# Design review: a minibinder against a DUF192 domain protein

The starting design was a 65-residue minibinder with three helices, modelled against a DUF192 domain-containing protein from a Gemmatimonadota bacterium. Every structure and verdict on binding here was predicted, not measured.

Target sequence: MKLLVFLLAAAAAFPFAKPNAEVRLDSGGPANSVTAATEATALVIFRGDTVRAEVANTPETRGQGLMFRDAVPDGTGMLFVFDREAQRSFWMQNTFVALDVAWIDRNFVIVDIQQMEPETTDIHDGARPAMYALEVRQGWFAEKDIRVGDRCELIFSP

Starting design: MTLEEQLDYFGSNDLSFDDDDETPEEDKERLKKQKKEYEELVKEYPEEVKELKKEMREKQRKKNR

Predicted complex (target, then binder):
Amino acid sequence: MKLLVFLLAAAAAFPFAKPNAEVRLDSGGPANSVTAATEATALVIFRGDTVRAEVANTPETRGQGLMFRDAVPDGTGMLFVFDREAQRSFWMQNTFVALDVAWIDRNFVIVDIQQMEPETTDIHDGARPAMYALEVRQGWFAEKDIRVGDRCELIFSP
Amino acid sequence: MTLEEQLDYFGSNDLSFDDDDETPEEDKERLKKQKKEYEELVKEYPEEVKELKKEMREKQRKKNR
Repeated sequence: MKLLVFLLAAAAAFPFAKPNAEVRLDSGGPANSVTAATEATALVIFRGDTVRAEVANTPETRGQGLMFRDAVPDGTGMLFVFDREAQRSFWMQNTFVALDVAWIDRNFVIVDIQQMEPETTDIHDGARPAMYALEVRQGWFAEKDIRVGDRCELIFSP
Repeated sequence: MTLEEQLDYFGSNDLSFDDDDETPEEDKERLKKQKKEYEELVKEYPEEVKELKKEMREKQRKKNR
């Protein structure tokens, strides 16, 4: 009996995106593994302030989020993109950077902002259904006077 | 499922569930159960989890380099 049997409860309940549904085409070859290639990104623009965000638009990338990062520089963050507007919840397990999260509805309006402390198990439930969520360094929204009710523009990199 | 796989799975930053058949109450109960299971995992294997987190941070640093 594996008291490691946490596999009992969670694995059966989650539909996994099949992360290997497409063959990974990683080179696996070049010694120069430093890459100029960029991951999917977007600009999230609030009036005169912009976040250059990494995009998390799959179950795998959304699940990984900003885990294990040492820092989230000002003007950067992560934009979570969902398939539909619904209840969205986050926590800070494995996340060492203090973050703020803004829940954003399908009309690009912030409907909730919460502060999240590193490595905590608190579940942060958005107050309203959201189509997107934006995570940035804790304090950044306040410093830029970005509030619930503000509208943003999203510009995705091709 | 290995400890590494369990930590990654239960430690997911996004707890949202996109199953249209789940009620808000069922979603909330699932999240409470997932949180409890994660906390029990960390409590049972604290040294192993600590070492694994350290390894994952180093992997992330190399990825960002």

The loop after the binder's first helix lay along a target strand, with binder N13 and L15 making backbone hydrogen bonds to target W91 and S89. Acidic residues in that loop paired with target R62, R84 and R88. Helix 1 touched the target's N-terminal segment, helix 2 set K35 and Y38 against target W91, and helix 3 covered target F68 and F96 and formed salt bridges with target D70 and E119.

Each trial mutated the best binder so far, called the reference, and was compared with it.

## Trial 1: E40I

Binder E40, in helix 2, had no stable contact with the target. Isoleucine there left the score about level, and the reference stood. The pose shifted, but the new side chain also found no partner, which probably explains the tie.

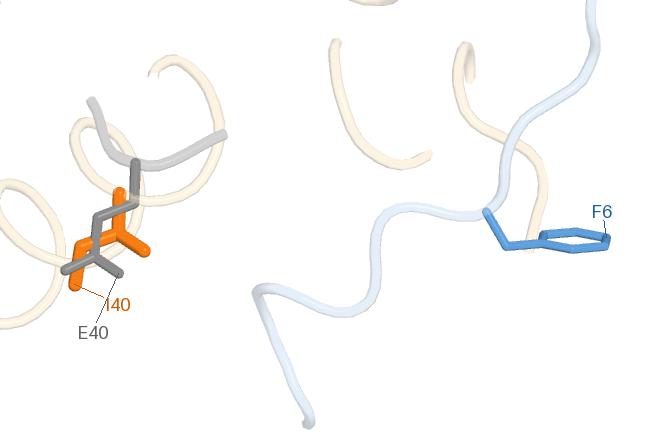
E40I with target F6; close-ups show the old side chain in gray, the new one in orange and target residues in blue. Each close-up shows one of several predicted models, with close polar atoms joined by dashes; the discussion ignores those that don't recur across predictions.

## Trial 2: D20E

This mutation lengthened a binder loop residue that formed a salt bridge with target R84. It scored about the same and was not kept. In a shifted pose, glutamate retained the bridge and also packed against R84, suggesting that either acid could reach it.

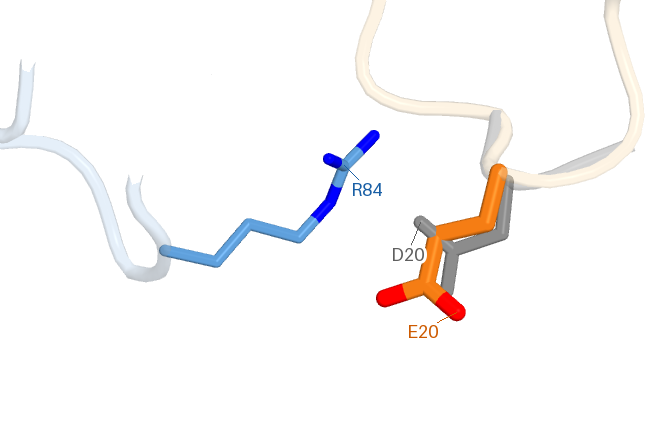
D20E beside target R84.

## Trial 3: D20P and L31I

Proline replaced the loop aspartate paired with target R84, while isoleucine replaced a helix 2 leucine resting on target I123. The pair was superior by the score and became the reference.

Binder P20 packed against R84 without a salt bridge, and I31 stayed on I123. The pose moved, and binder N13 gained contact with target M67 and a hydrogen bond to the backbone of target Q93. Proline may have stiffened the loop, or the branched isoleucine may have reseated the helix; neither was tested alone.

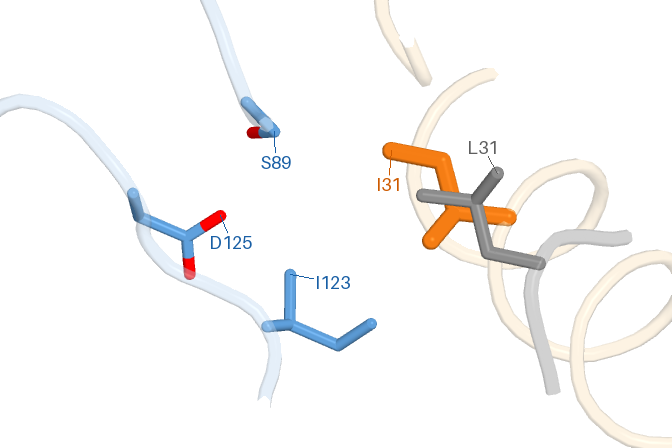
L31I with target S89, I123 and D125.

## Trial 4: L15S

Binder L15, in the loop, lay against target S89, F90, W91 and I123. Serine proved roughly equivalent and was not adopted. It gave up F90 and I123 but kept the backbone pairing with S89 and added a side-chain hydrogen bond to that residue's backbone. In the altered pose, new polar contacts may have offset the lost packing.

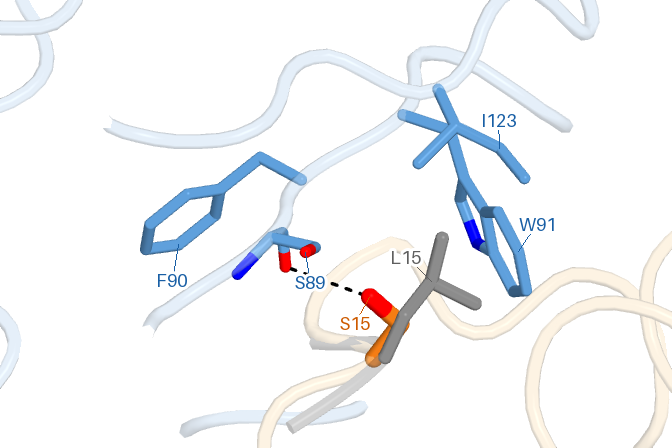
L15S with target S89, F90, W91 and I123.

## Trial 5: K35S and Y38Q

Both helix 2 residues packed against target W91. Binder K35 also hydrogen-bonded to the backbone of target T121, and Y38 to target Q93 and N94. The double mutant was far inferior by the score and was dropped. It could not be placed reliably on the target, so its contacts were unknown. The smaller side chains plausibly uncovered W91, though the loss could not be assigned to either mutation.

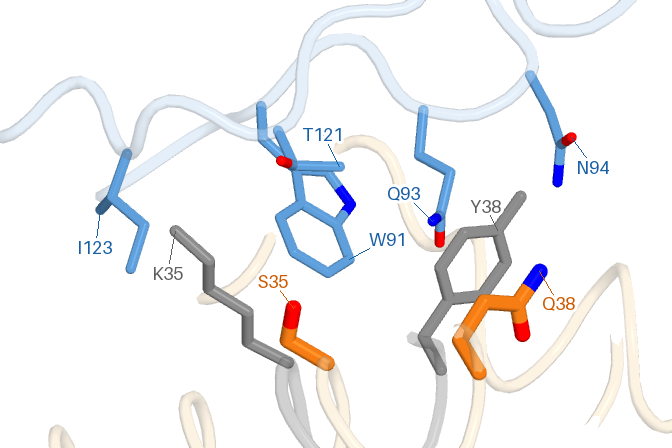
K35S and Y38Q with target W91, Q93, N94, T121 and I123.

## Trial 6: R65H

The binder's C-terminal arginine made no lasting contact with the target. With histidine the score was essentially unchanged, and the reference stayed. Histidine was equally unengaged, as expected of a terminus outside the interface.

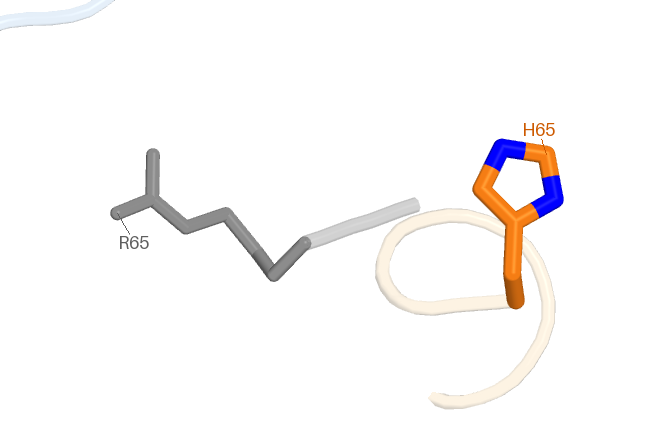
R65H, with the old binder laid onto the new pose and no target residue near enough to draw.

## Trial 7: K35Y

Tyrosine replaced the helix 2 lysine that lay against target W91 and T121 and bonded to the T121 backbone. This variant was inferior by the score and was set aside. The ring touched both residues but lacked the hydrogen bond, and binder Y38 lost its contacts with target W91 and N94. A rigid ring probably fitted this space less well than a flexible, positively charged chain.

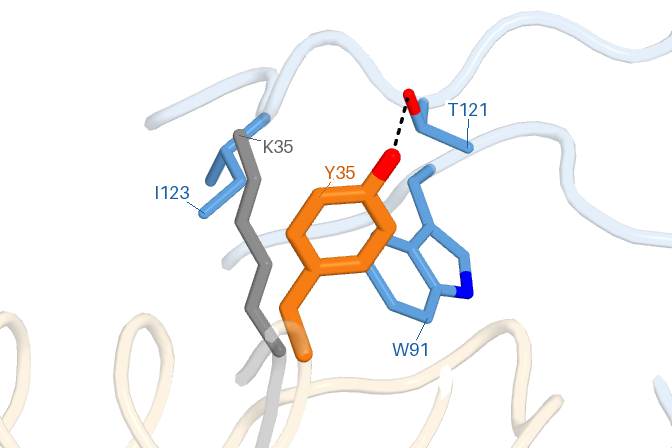
K35Y with target W91, T121 and I123.

## Trial 8: F17S

Binder F17 sat in the loop without a consistent target partner. Serine was far superior by the score and was carried forward. The backbone at position 17 now hydrogen-bonded to target R84, although salt bridges from binder D18 to target R88 and from binder K53 to target E119 disappeared. Removing a bulky, unused ring probably let the loop settle against the target.

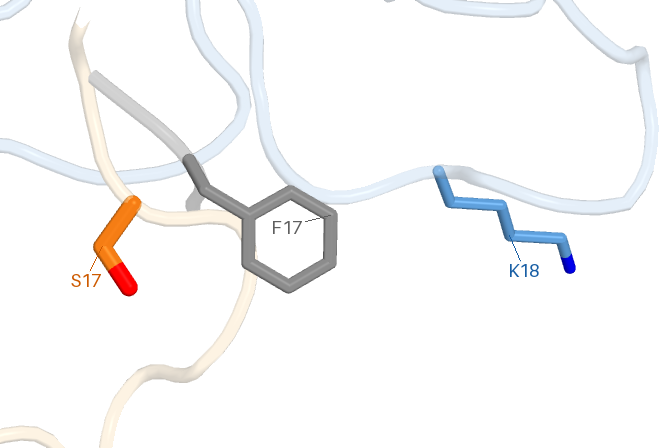
F17S with target K18.

## Trial 9: D8M

Binder D8, in helix 1, had no regular contact with the target. The methionine variant was superior by the score and took over as the reference. Its side chain packed against target Q64, M67 and F68, and the bridge from binder K53 to target E119 returned. A flexible, nonpolar chain likely suited this largely hydrophobic patch better than a short carboxylate.

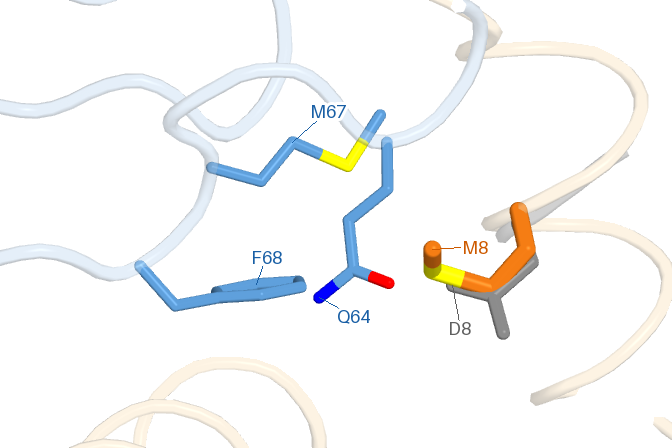
D8M with target Q64, M67 and F68.

## Trial 10: Q60V

In helix 3, binder Q60 rested against target F68 and R69. Valine roughly tied with the reference and was not retained. It touched the same residues, suggesting that the contact did not need glutamine's amide.

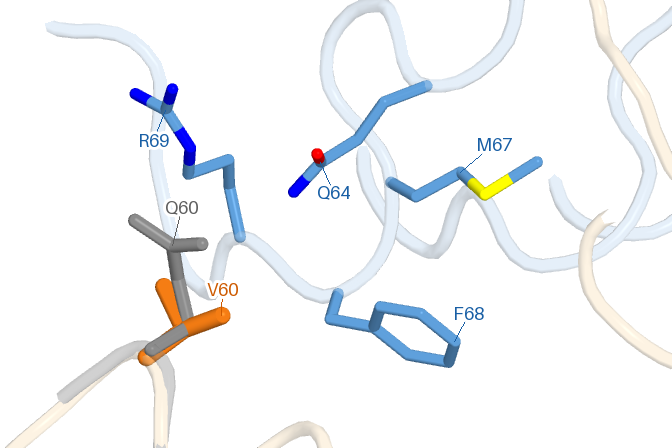
Q60V with target Q64, M67, F68 and R69.

## Trial 11: S12E

Binder S12, in the loop, used its backbone to hydrogen-bond to target W91. Glutamate made little difference to the score, so serine remained. The bond survived, presumably because it did not involve the side chain, and added packing against target G63 brought no evident benefit.

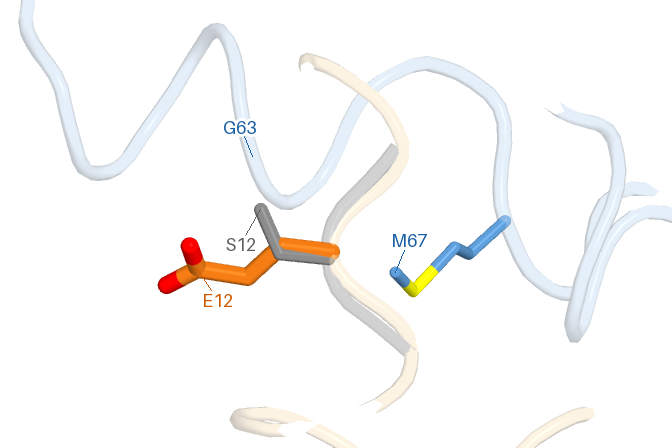
S12E with target G63 and M67, the old binder laid onto the new pose.

## Trial 12: S16Y

This mutation put a large ring in place of a loop serine that touched target R88. By the score it was far inferior, and it was discarded. Tyrosine reached target R62, F82 and R88 and hydrogen-bonded to target D83. However, binder N13 lost its side-chain bonds to the backbone of target W91 and Q93, and binder D14 left target F82. The ring seemed to gain its contacts by displacing the rest of the loop.

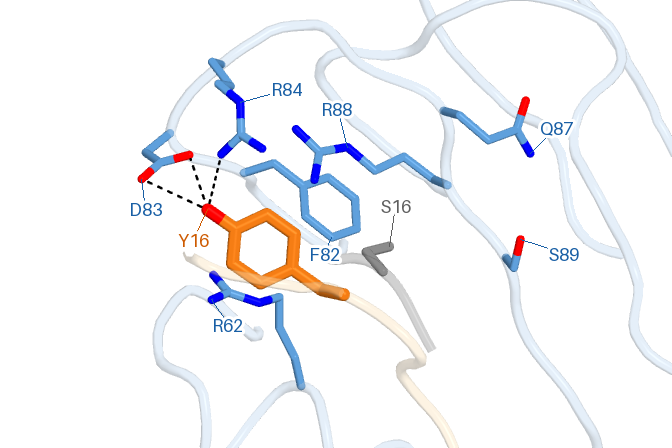
S16Y with target R62, F82, D83, R84, Q87, R88 and S89.

## Trial 13: D18R

Binder D18, in the loop, by now only grazed target R84. Reversing its charge gave a comparable score, and the reference held. Arginine packed against target P59 instead. The aspartate had already lost its salt bridges, so there was probably little to give up.

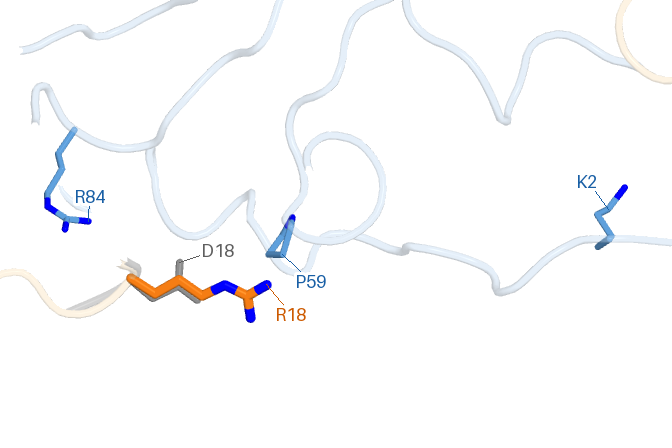
D18R with target K2, P59 and R84.

## Trial 14: K35R

Arginine replaced the helix 2 lysine that contacted target W91 and T121. The result was on a par with the reference and was not kept. Arginine preserved the packing and the bond to the T121 backbone, and also reached target I123. Taken with K35Y, this suggested a preference for a long, flexible, positively charged hydrogen-bond donor.

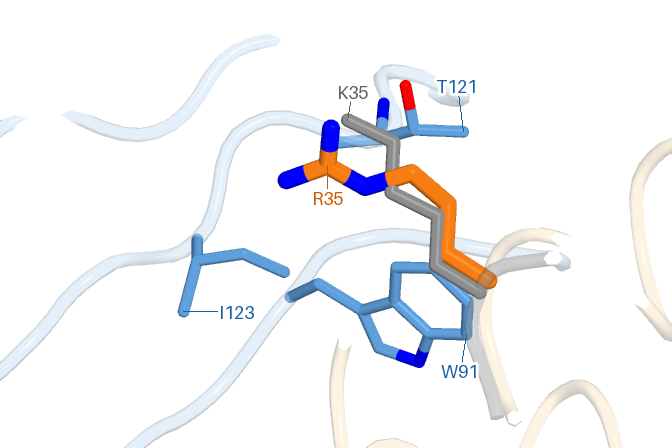
K35R with target W91, T121 and I123.

## Trial 15: R61K

Binder R61, in helix 3, formed a salt bridge with target D70. The score hardly moved with lysine, and arginine stayed. Both packing and bridge persisted, so either positive side chain appeared adequate.

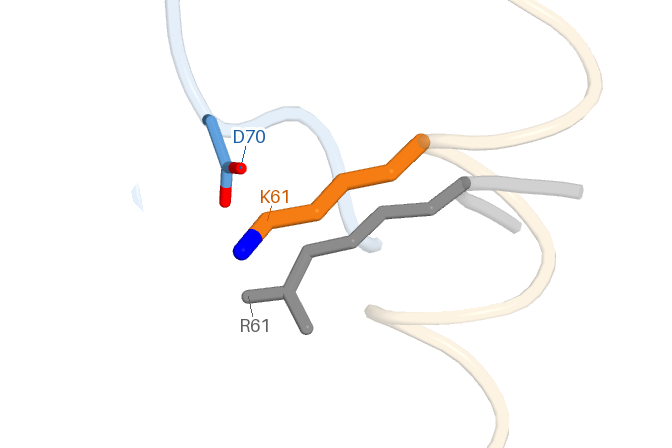
R61K beside target D70.

## Trial 16: L15Y and Q60M

Binder L15 in the loop had touched target S89, F90, W91 and I123, and Q60 in helix 3 had touched target F68 and R69. Together the mutations were far inferior by the score, and neither was carried forward.

Tyrosine kept the backbone pairing but lost F90, methionine kept glutamine's partners, and the bridge from binder K53 to target E119 broke. These modest changes did not readily explain so large a drop. Crowding by tyrosine was plausible, but neither mutation was isolated.

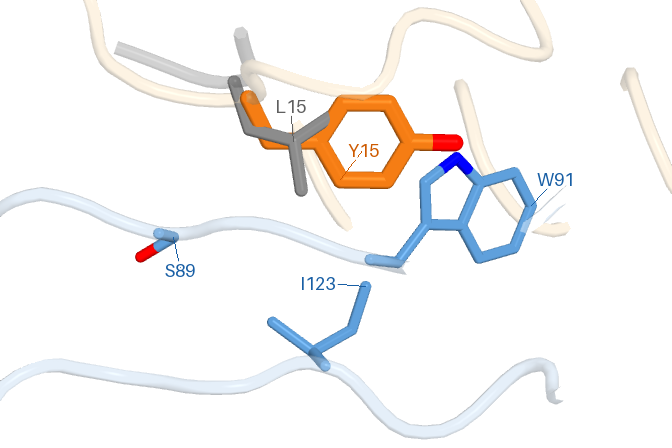
L15Y with target S89, W91 and I123, the old binder laid onto the new pose.

## Trial 17: S17G

Binder S17 hydrogen-bonded to target R84 through the loop backbone. Glycine scored similarly, leaving the reference in place. The bond remained, supporting the view that F17S had helped by removing the ring rather than by adding a hydroxyl.

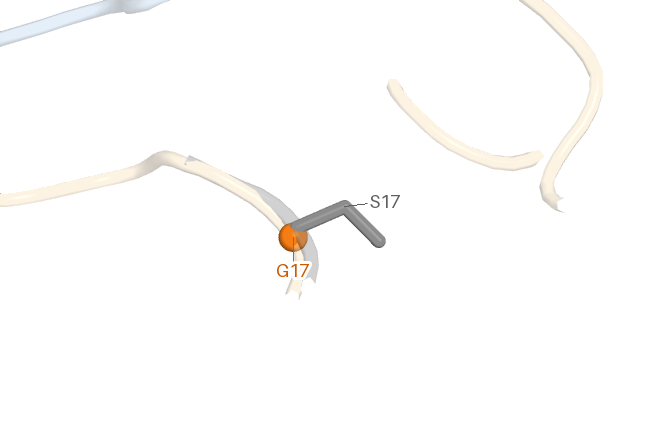
S17G, with no target residue near enough to draw.

## Trial 18: N13Q and D14N

In the loop, binder N13 touched target M67, and its side chain bonded to target T95 and the backbone of W91 and Q93. Binder D14 touched target F82 and formed a salt bridge with target R62. The pair came out about even with the reference and was not adopted.

Binder Q13 kept the backbone pairing with target G63 and W91, while its side chain switched to target E135 and the L66 backbone. Binder N14 traded the salt bridge for a backbone bond to R62 and added packing against target F90. The new contacts may have compensated for the old.

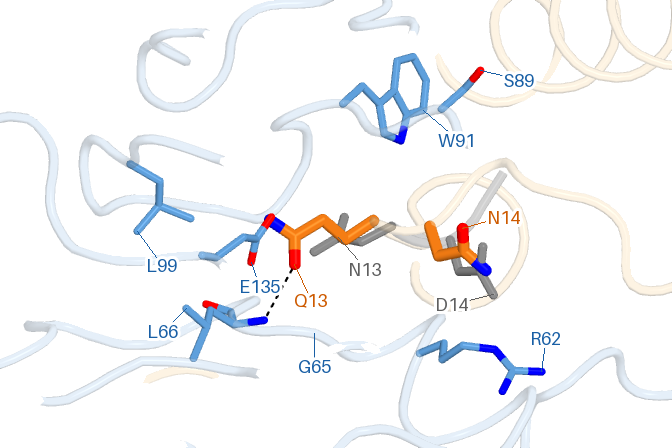
N13Q and D14N with target R62, G65, L66, S89, W91, L99 and E135, the old binder laid onto the new pose.

## Trial 19: N64L

Binder N64, at the end of helix 3, only brushed target R69. Leucine was neither superior nor inferior by the score and was not kept. Its contact was just as faint, probably too peripheral to matter.

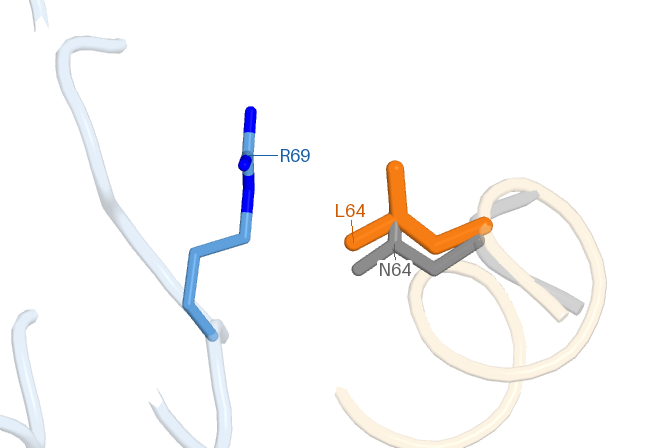
N64L beside target R69.

## The best design

The reference established in trial 9 ranked highest. It carried D8M, F17S, D20P and L31I, was far superior to the start by the score, and had a confidently predicted interface.

Final design: MTLEEQLMYFGSNDLSSDDPDETPEEDKERIKKQKKEYEELVKEYPEEVKELKKEMREKQRKKNR

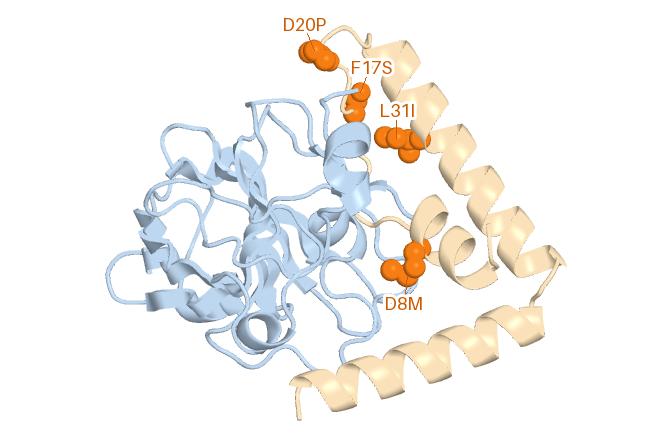
The whole final complex, with the target in pale blue, the binder in pale orange and side chains that differ from the start as orange spheres.

## What this target wanted from a binder

The predictions favored a loop whose backbone paired with target G63, W91 and S89 through binder positions 13 and 15. Asparagine and aspartate served at 13 and 14, as did glutamine and asparagine together, and position 15 accepted leucine or serine. Small residues were preferred just beyond: serine at 16, and serine or glycine at 17. Proline at 20, against target R84, and isoleucine at 31, against target I123, were favored as a pair.

On the helices, the models favored methionine at binder position 8 against target M67 and F68, and lysine or arginine at 35 alongside tyrosine at 38 over target W91. Binder K53, M56 and R57 covered target F68 but were never varied, while either lysine or arginine at 61 paired with target D70.

The predictions argued against aromatic rings at binder positions 16, 17 and 35, against shrinking 35 and 38 together, and against combining L15Y with Q60M. Mutations at peripheral positions 40, 64 and 65 changed little. Extra contacts alone did not ensure better predicted binding, particularly when they came at the cost of the loop's hydrogen bonds.